Q: The target is zonular occludens toxin (Zot) from Eubacteriales, possibly a single domain of it.

Target sequence: MIKVVCGGKGIGKTKYLIADANNMLNDCLGEIVFINHDNSLMHSLKHQIRYVNTSDFPVKGINEIFAMICGIIAENYDVKAIYMDGLGRHVQNPEETAQFFEKIKELSEKYSVKFVFSMSGDISGIPDFVQKEFTC

Starting minibinder sequence: SLRAQLKAAENETARIRKIAHAFHKRHKKGELSPEEKATYNQKLRELDAIWAIVDRLIALVEAEDAQ

In silico complex, binder last:
């Protein structure tokens, strides 16, 4: 499953991801990973969730984010879900968005990993196979 | 400043949380000694304490911004 929580700023996208990740611990025997650009969400997430701050690393663009996700899965094949807030920070255009989700689809299918992203701004590149939440 | 205090508390939360998460992974596998379980529980108490501080600082920053 690949889900994107869409919409304008301040409509509760981040709260949705946090609640979903914390609830996933009740049903998951594997590892849950939450990716964000700073430490501001750490106090809202149960400590059993692995938190990754992208600002700890020299990563900027969407291809680097994808490579980091591959590394997370390769390090622990027991990863069952990956959450990432603020995906739009890393894309330059809709074509990059489309290419990213096609590659995420391959990972999701091959390794049985649930993906949940939040994204504001231009969503025109998000493929139809991605489940969308909120108004886009 | 309140924002500087909030940032420092968020960074301290990050430090404690990384330690607690590493213990959680080993705990889940049954790999903790009694001494290590005691350390894990101490980190969880520290995390609860810093969480309370962060919540208070968030409220104070929001009150300051509303002025």

A: Every structure and binding effect discussed here is computed, not measured.

Q: What happens on swapping the binder's leucine 47 to serine, in helix 2?

A: The modelled interaction gets much weaker. Leucine rests against the target's His47, and small, polar serine probably cannot cover that ring as well, though this design has no reliable pose to inspect. The start remains the running best.

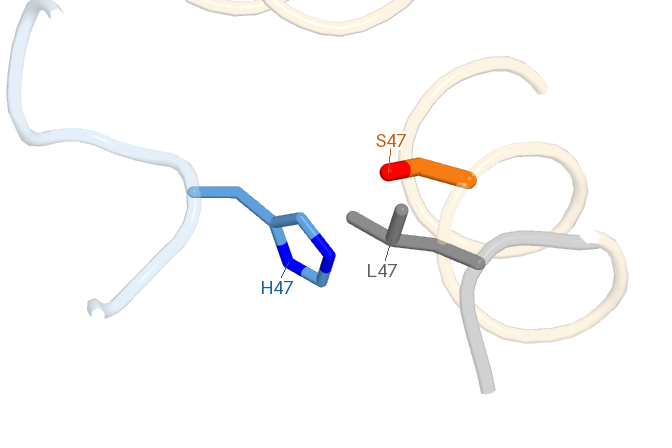
The binder's leucine 47 to serine swap beside target His47, with the old side chain gray, the new one orange and the target blue. The close-ups each come from a single predicted structure, whose polar contacts are dashed; the description keeps to bonds found in a majority of the models.

Q: And alanine 20 to threonine, in helix 1?

A: Predicted affinity is lower. Alanine also lies against the target's His47. The threonine design cannot be placed with confidence, so a poor fit for the branched side chain is only an inference.

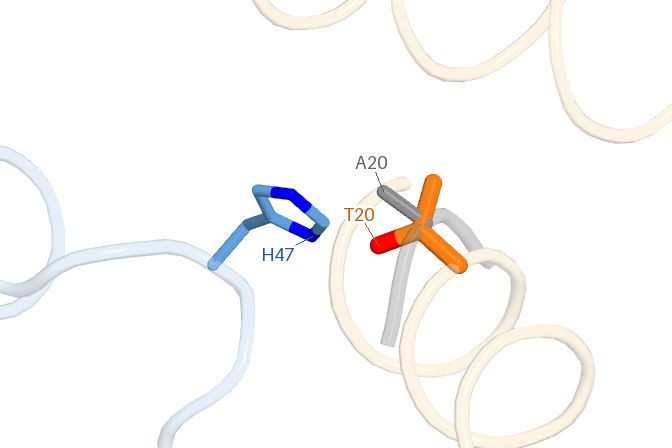
Alanine 20 to threonine, beside target His47.

Q: What about arginine 17 to methionine, on the same helix?

A: Predicted affinity is about the same, so arginine stays. It hydrogen-bonds to the target's backbone at Met42, Leu45, Lys46 and Ile49. Methionine gives up those bonds but still touches the target's Met42 and His47, suggesting that nonpolar contact supplies much of this position's value.

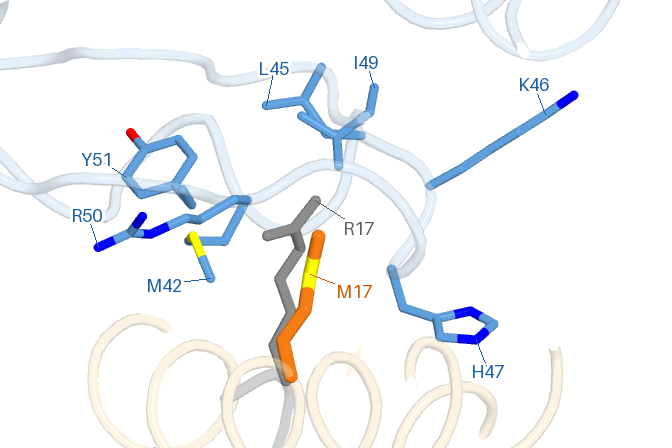
Arginine 17 to methionine, with target Met42 and Leu45 through Tyr51.

Q: How does leucine 44 to phenylalanine fare, in helix 2?

A: It weakens the modelled interaction. Leucine is part of the binder surface around the target's His47. A larger, rigid ring may not fit there, but no dependable pose is available to show it.

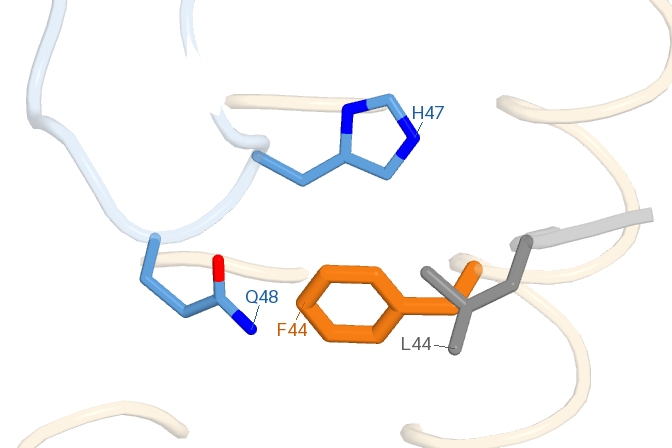
Leucine 44 to phenylalanine, near target His47 and Gln48.

Q: And asparagine 11 to serine, in helix 1?

A: The modelled interaction is essentially unchanged, and the swap is not kept. A hydrogen bond to the target's Asn39 dwindles to a faint touch. That bond seems to be worth little, perhaps because water can replace it.

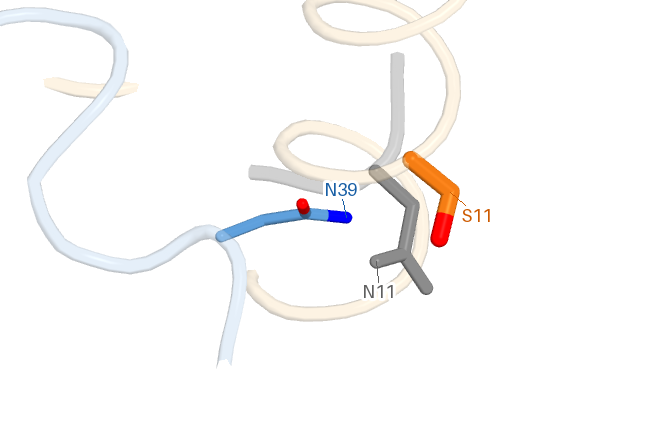
Asparagine 11 to serine, beside target Asn39.

Q: What does tryptophan 51 to lysine do, in helix 2?

A: Predicted affinity is higher, and this design becomes the running best. Tryptophan lies against the target's His43 and Ser44, whereas lysine only grazes His43. The binder's Arg17 also loses its bond to the backbone of target Met42. These contacts do not explain the gain.

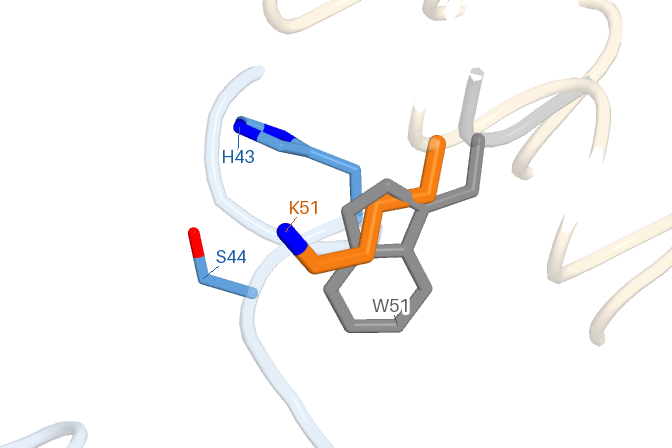
Tryptophan 51 to lysine, with target His43 and Ser44.

Q: With Lys51 in the binder, what about glutamate 10 to lysine, in helix 1?

A: Predicted affinity is far lower. Glutamate sits against the target's Ser40, and the lysine design has no trustworthy placement. Reversing the charge may be unfavorable here, though the serine contact alone does not show why.

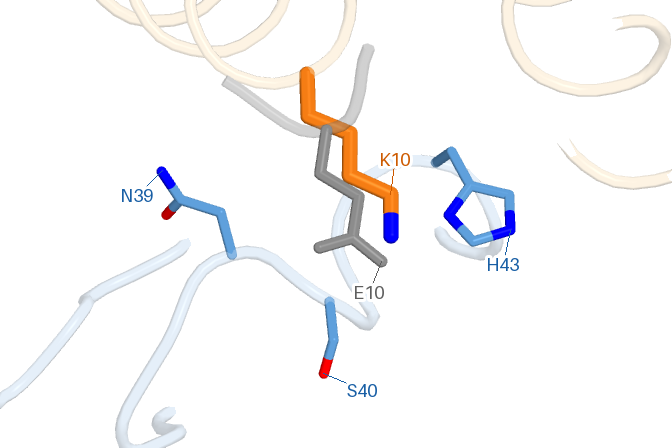
Glutamate 10 to lysine, near target Asn39, Ser40 and His43.

Q: And valine 54 to asparagine, in helix 2?

A: The modelled interaction gets weaker. Both side chains touch the target's His43, and the binder's Thr13 gains a hydrogen bond to it. However, the binder's Glu10, Ala14 and Leu47 lose contact with the target's Ser40, Asn39 and His47, respectively. Replacing nonpolar valine with an amide may shift how the helices sit.

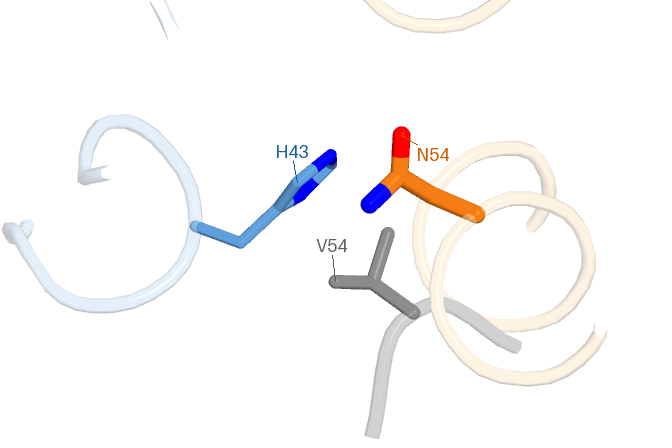
Valine 54 to asparagine, beside target His43.

Q: What comes of lysine 18 to asparagine, in helix 1?

A: It lowers predicted affinity. Lysine has no consistent partner in the running best, and asparagine merely brushes the target's Arg50 and Tyr51. Elsewhere, the binder's His21 gains a hydrogen bond to target Glu31, while the binder's Thr13 leaves target Met42. No clear cause emerges.

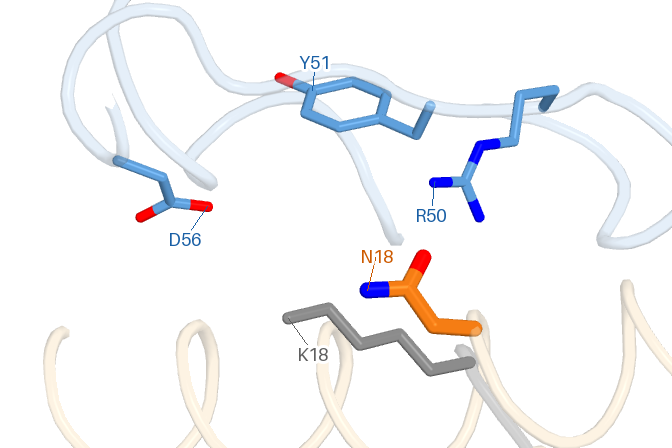
Lysine 18 to asparagine, with target Arg50, Tyr51 and Asp56.

Q: How about arginine 17 to tyrosine?

A: The modelled interaction gets much stronger, making this the running best. Tyrosine keeps arginine's contact with the target's Met42 and His47 and its hydrogen bonds to the backbone of Lys46 and Ile49. It drops the bond to target Leu45, but now nestles against Leu45, Lys46, Ile49 and Tyr51. The likely advantage is a rigid ring that fills this site while its hydroxyl can still satisfy the backbone.

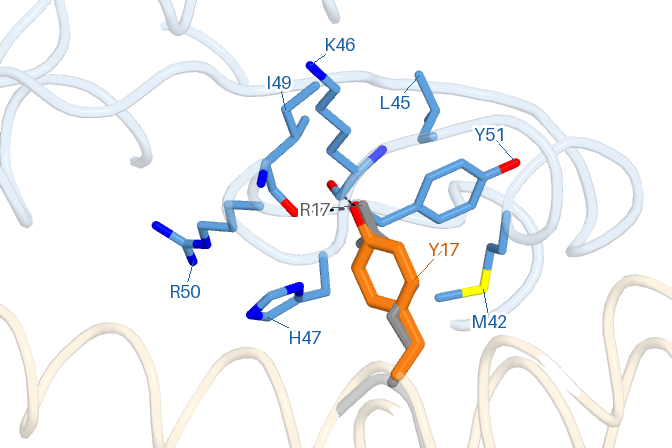
Arginine 17 to tyrosine, with target Met42 and Leu45 through Tyr51.

Q: On the binder carrying Tyr17 and Lys51, what does alanine 20 to arginine do?

A: Predicted affinity falls sharply. Arginine keeps alanine's contact with the target's His47 and adds a hydrogen bond to its backbone, and salt bridges appear elsewhere. But the binder's Tyr17 loses its hold on target Leu45 and Lys46, so the added bulk probably unseats it.

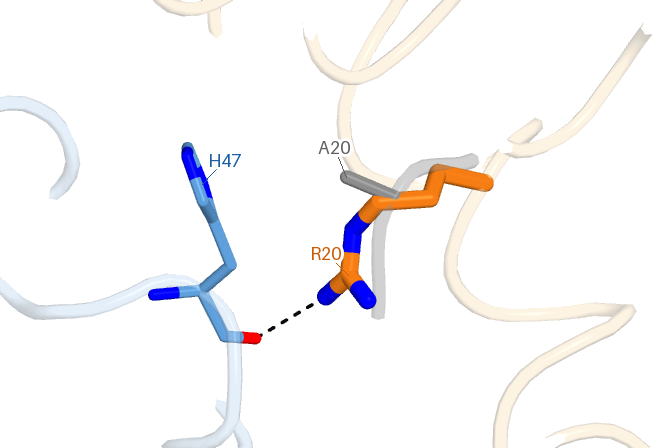
Alanine 20 to arginine, beside target His47.

Q: And alanine 20 to asparagine?

A: The modelled interaction is far weaker. Asparagine makes no lasting target contact, the binder's Tyr40 stops resting on target His47, and the binder's Tyr17 loses its packing with target Leu45 and Lys46. Together with threonine and arginine, this suggests there is little room for anything beyond alanine.

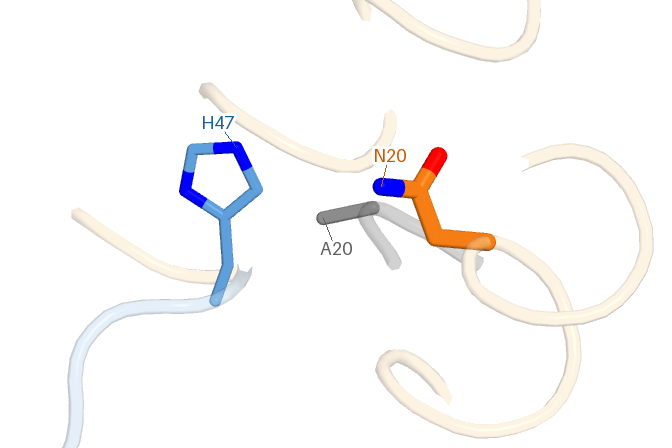
Alanine 20 to asparagine, beside target His47.

Q: What about tyrosine 40 to glutamate, in helix 2?

A: Predicted affinity is lower. Tyrosine both leans on the target's His47 and hydrogen-bonds to it, while glutamate hardly reaches it. The binder's Leu47 loses that histidine too, so the aromatic ring probably helps to enclose it.

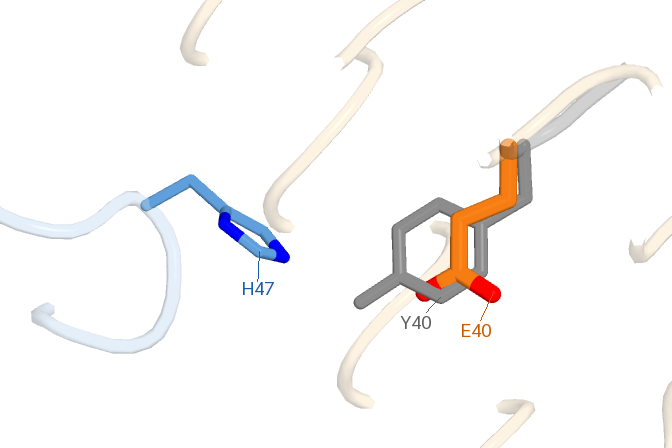
Tyrosine 40 to glutamate, beside target His47.

Q: How does histidine 21 to phenylalanine fare, in helix 1?

A: Predicted affinity holds about level, and histidine stays. It hydrogen-bonds to the backbone of target His47 and touches target Arg50. Phenylalanine trades the bond for broader contact with the target's Gln48, Ile49 and Arg50, which may compensate. The binder's Lys25 gains a salt bridge to target Glu31 but also nears the like-charged Arg50.

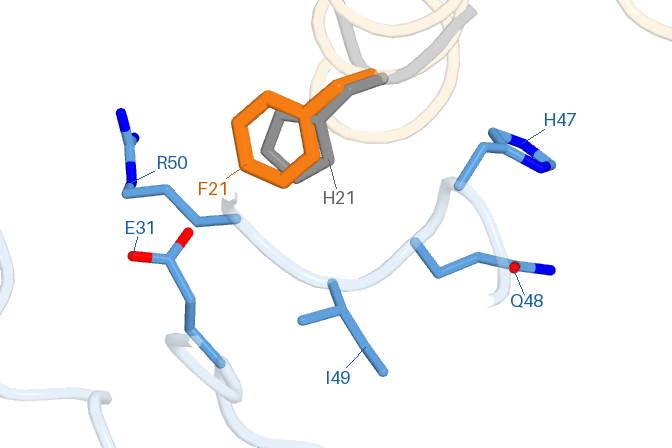
Histidine 21 to phenylalanine, with target Glu31 and His47 through Arg50.

Q: And alanine 14 to tyrosine, in helix 1?

A: This greatly weakens the modelled interaction. Tyrosine retains alanine's contacts with the target's Asn39 and Met42, reaches its Tyr51 and Asn53, and hydrogen-bonds to its Asp56. Yet the binder's Tyr17, one helical turn away, lets go of target Leu45 and Lys46. The new ring seems to gain contacts at its neighbor's expense.

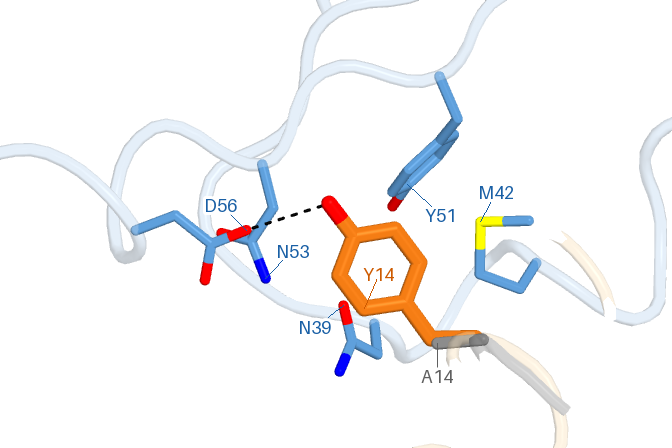
Alanine 14 to tyrosine, with target Asn39, Met42, Tyr51, Asn53 and Asp56.

Q: What happens with tyrosine 17 to threonine?

A: Predicted affinity is much lower. Threonine still touches the target's Met42 and His47, but loses tyrosine's bonds to the backbone and its contact with target Leu45, Lys46, Ile49 and Tyr51. It is probably too short to fill the site.

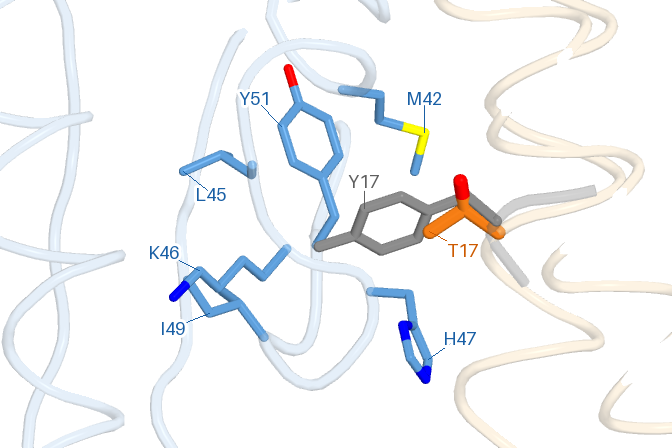
Tyrosine 17 to threonine, with target Met42, Leu45, Lys46, His47, Ile49 and Tyr51.

Q: And histidine 24 to tyrosine, in helix 1?

A: The modelled interaction hardly changes, so the running best stands. Either ring lies against the target's Gln48. A salt bridge forms between the binder's Lys18 and target Asp56, with no evident net benefit.

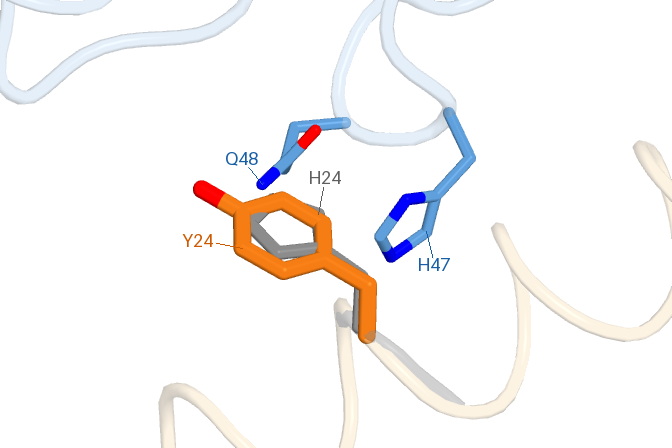
Histidine 24 to tyrosine, near target His47 and Gln48.

Q: What about histidine 21 to asparagine?

A: The modelled interaction gets weaker. Asparagine keeps the bond to the target's backbone at His47 and adds one at Ile49, but no longer touches target Arg50. The binder's Lys28 also loses its bond to the backbone of target Leu29. Since phenylalanine is tolerated, a ring seems more useful here than extra hydrogen bonds.

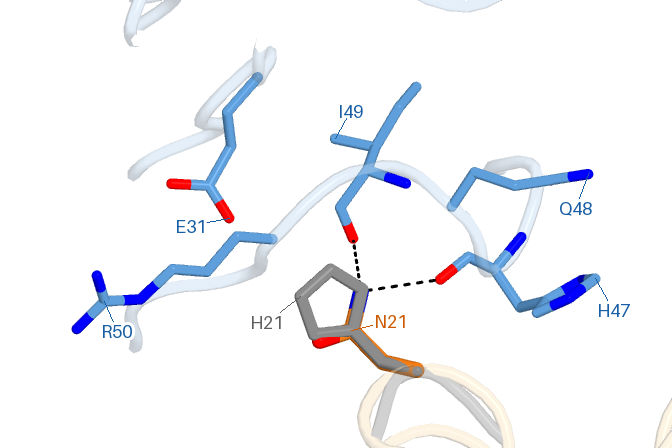
Histidine 21 to asparagine, with target Glu31 and His47 through Arg50.

Q: And histidine 24 to alanine?

A: Predicted affinity is about the same, and the swap is not carried forward. Alanine only skims the target's His47 and Gln48, while the binder's His21 gains a bond to the Gln48 backbone and its Lys25 pairs with target Glu31. The ring at position 24 appears dispensable.

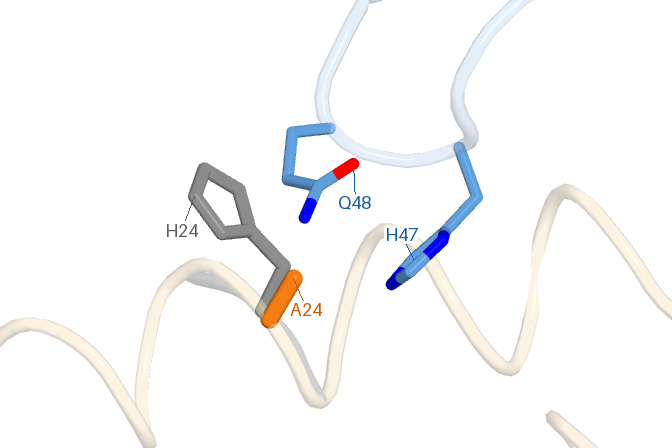
Histidine 24 to alanine, near target His47 and Gln48.

Q: Which design is best overall?

A: The one combining tryptophan 51 to lysine with arginine 17 to tyrosine. Its predicted affinity is far higher than the start's, and its interface is modelled with confidence.

Final sequence: SLRAQLKAAENETARIYKIAHAFHKRHKKGELSPEEKATYNQKLRELDAIKAIVDRLIALVEAEDAQ

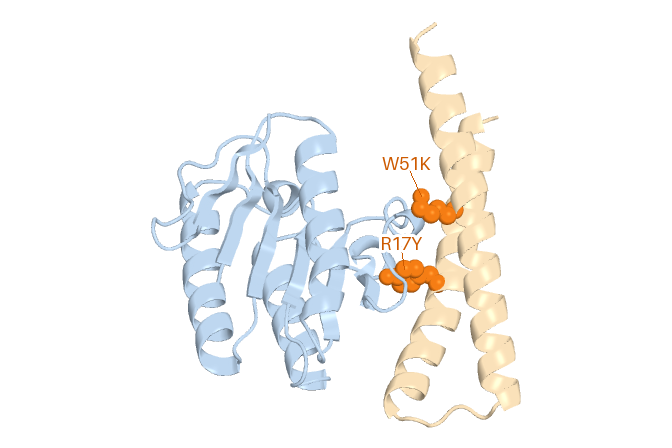
The whole final complex, with the target pale blue, the binder pale orange and the side chains that differ from the start as orange spheres.

Q: What does this target want from a binder?

A: The predictions favor a close fit around the target's stretch from Met42 to Tyr51. On the binder, that means tyrosine at 17, for ring contact and hydrogen bonds to the backbone, flanked by small alanines at 14 and 20. The binder's Tyr40, Leu44 and Leu47 complete the enclosure of target His47. Also favored on the binder are a ring at 21, glutamate at 10, lysine at 18, valine at 54, and lysine over tryptophan at 51, while positions 11 and 24 are more forgiving.

The predictions argue against bulk at binder positions 14, 20 and 44, a short side chain at 17, lysine at 10, and the polar replacements tried at 40, 47 and 54. Extra hydrogen bonds and salt bridges do not appear to make up for disturbing the binder's Tyr17 or the fit around the target's His47.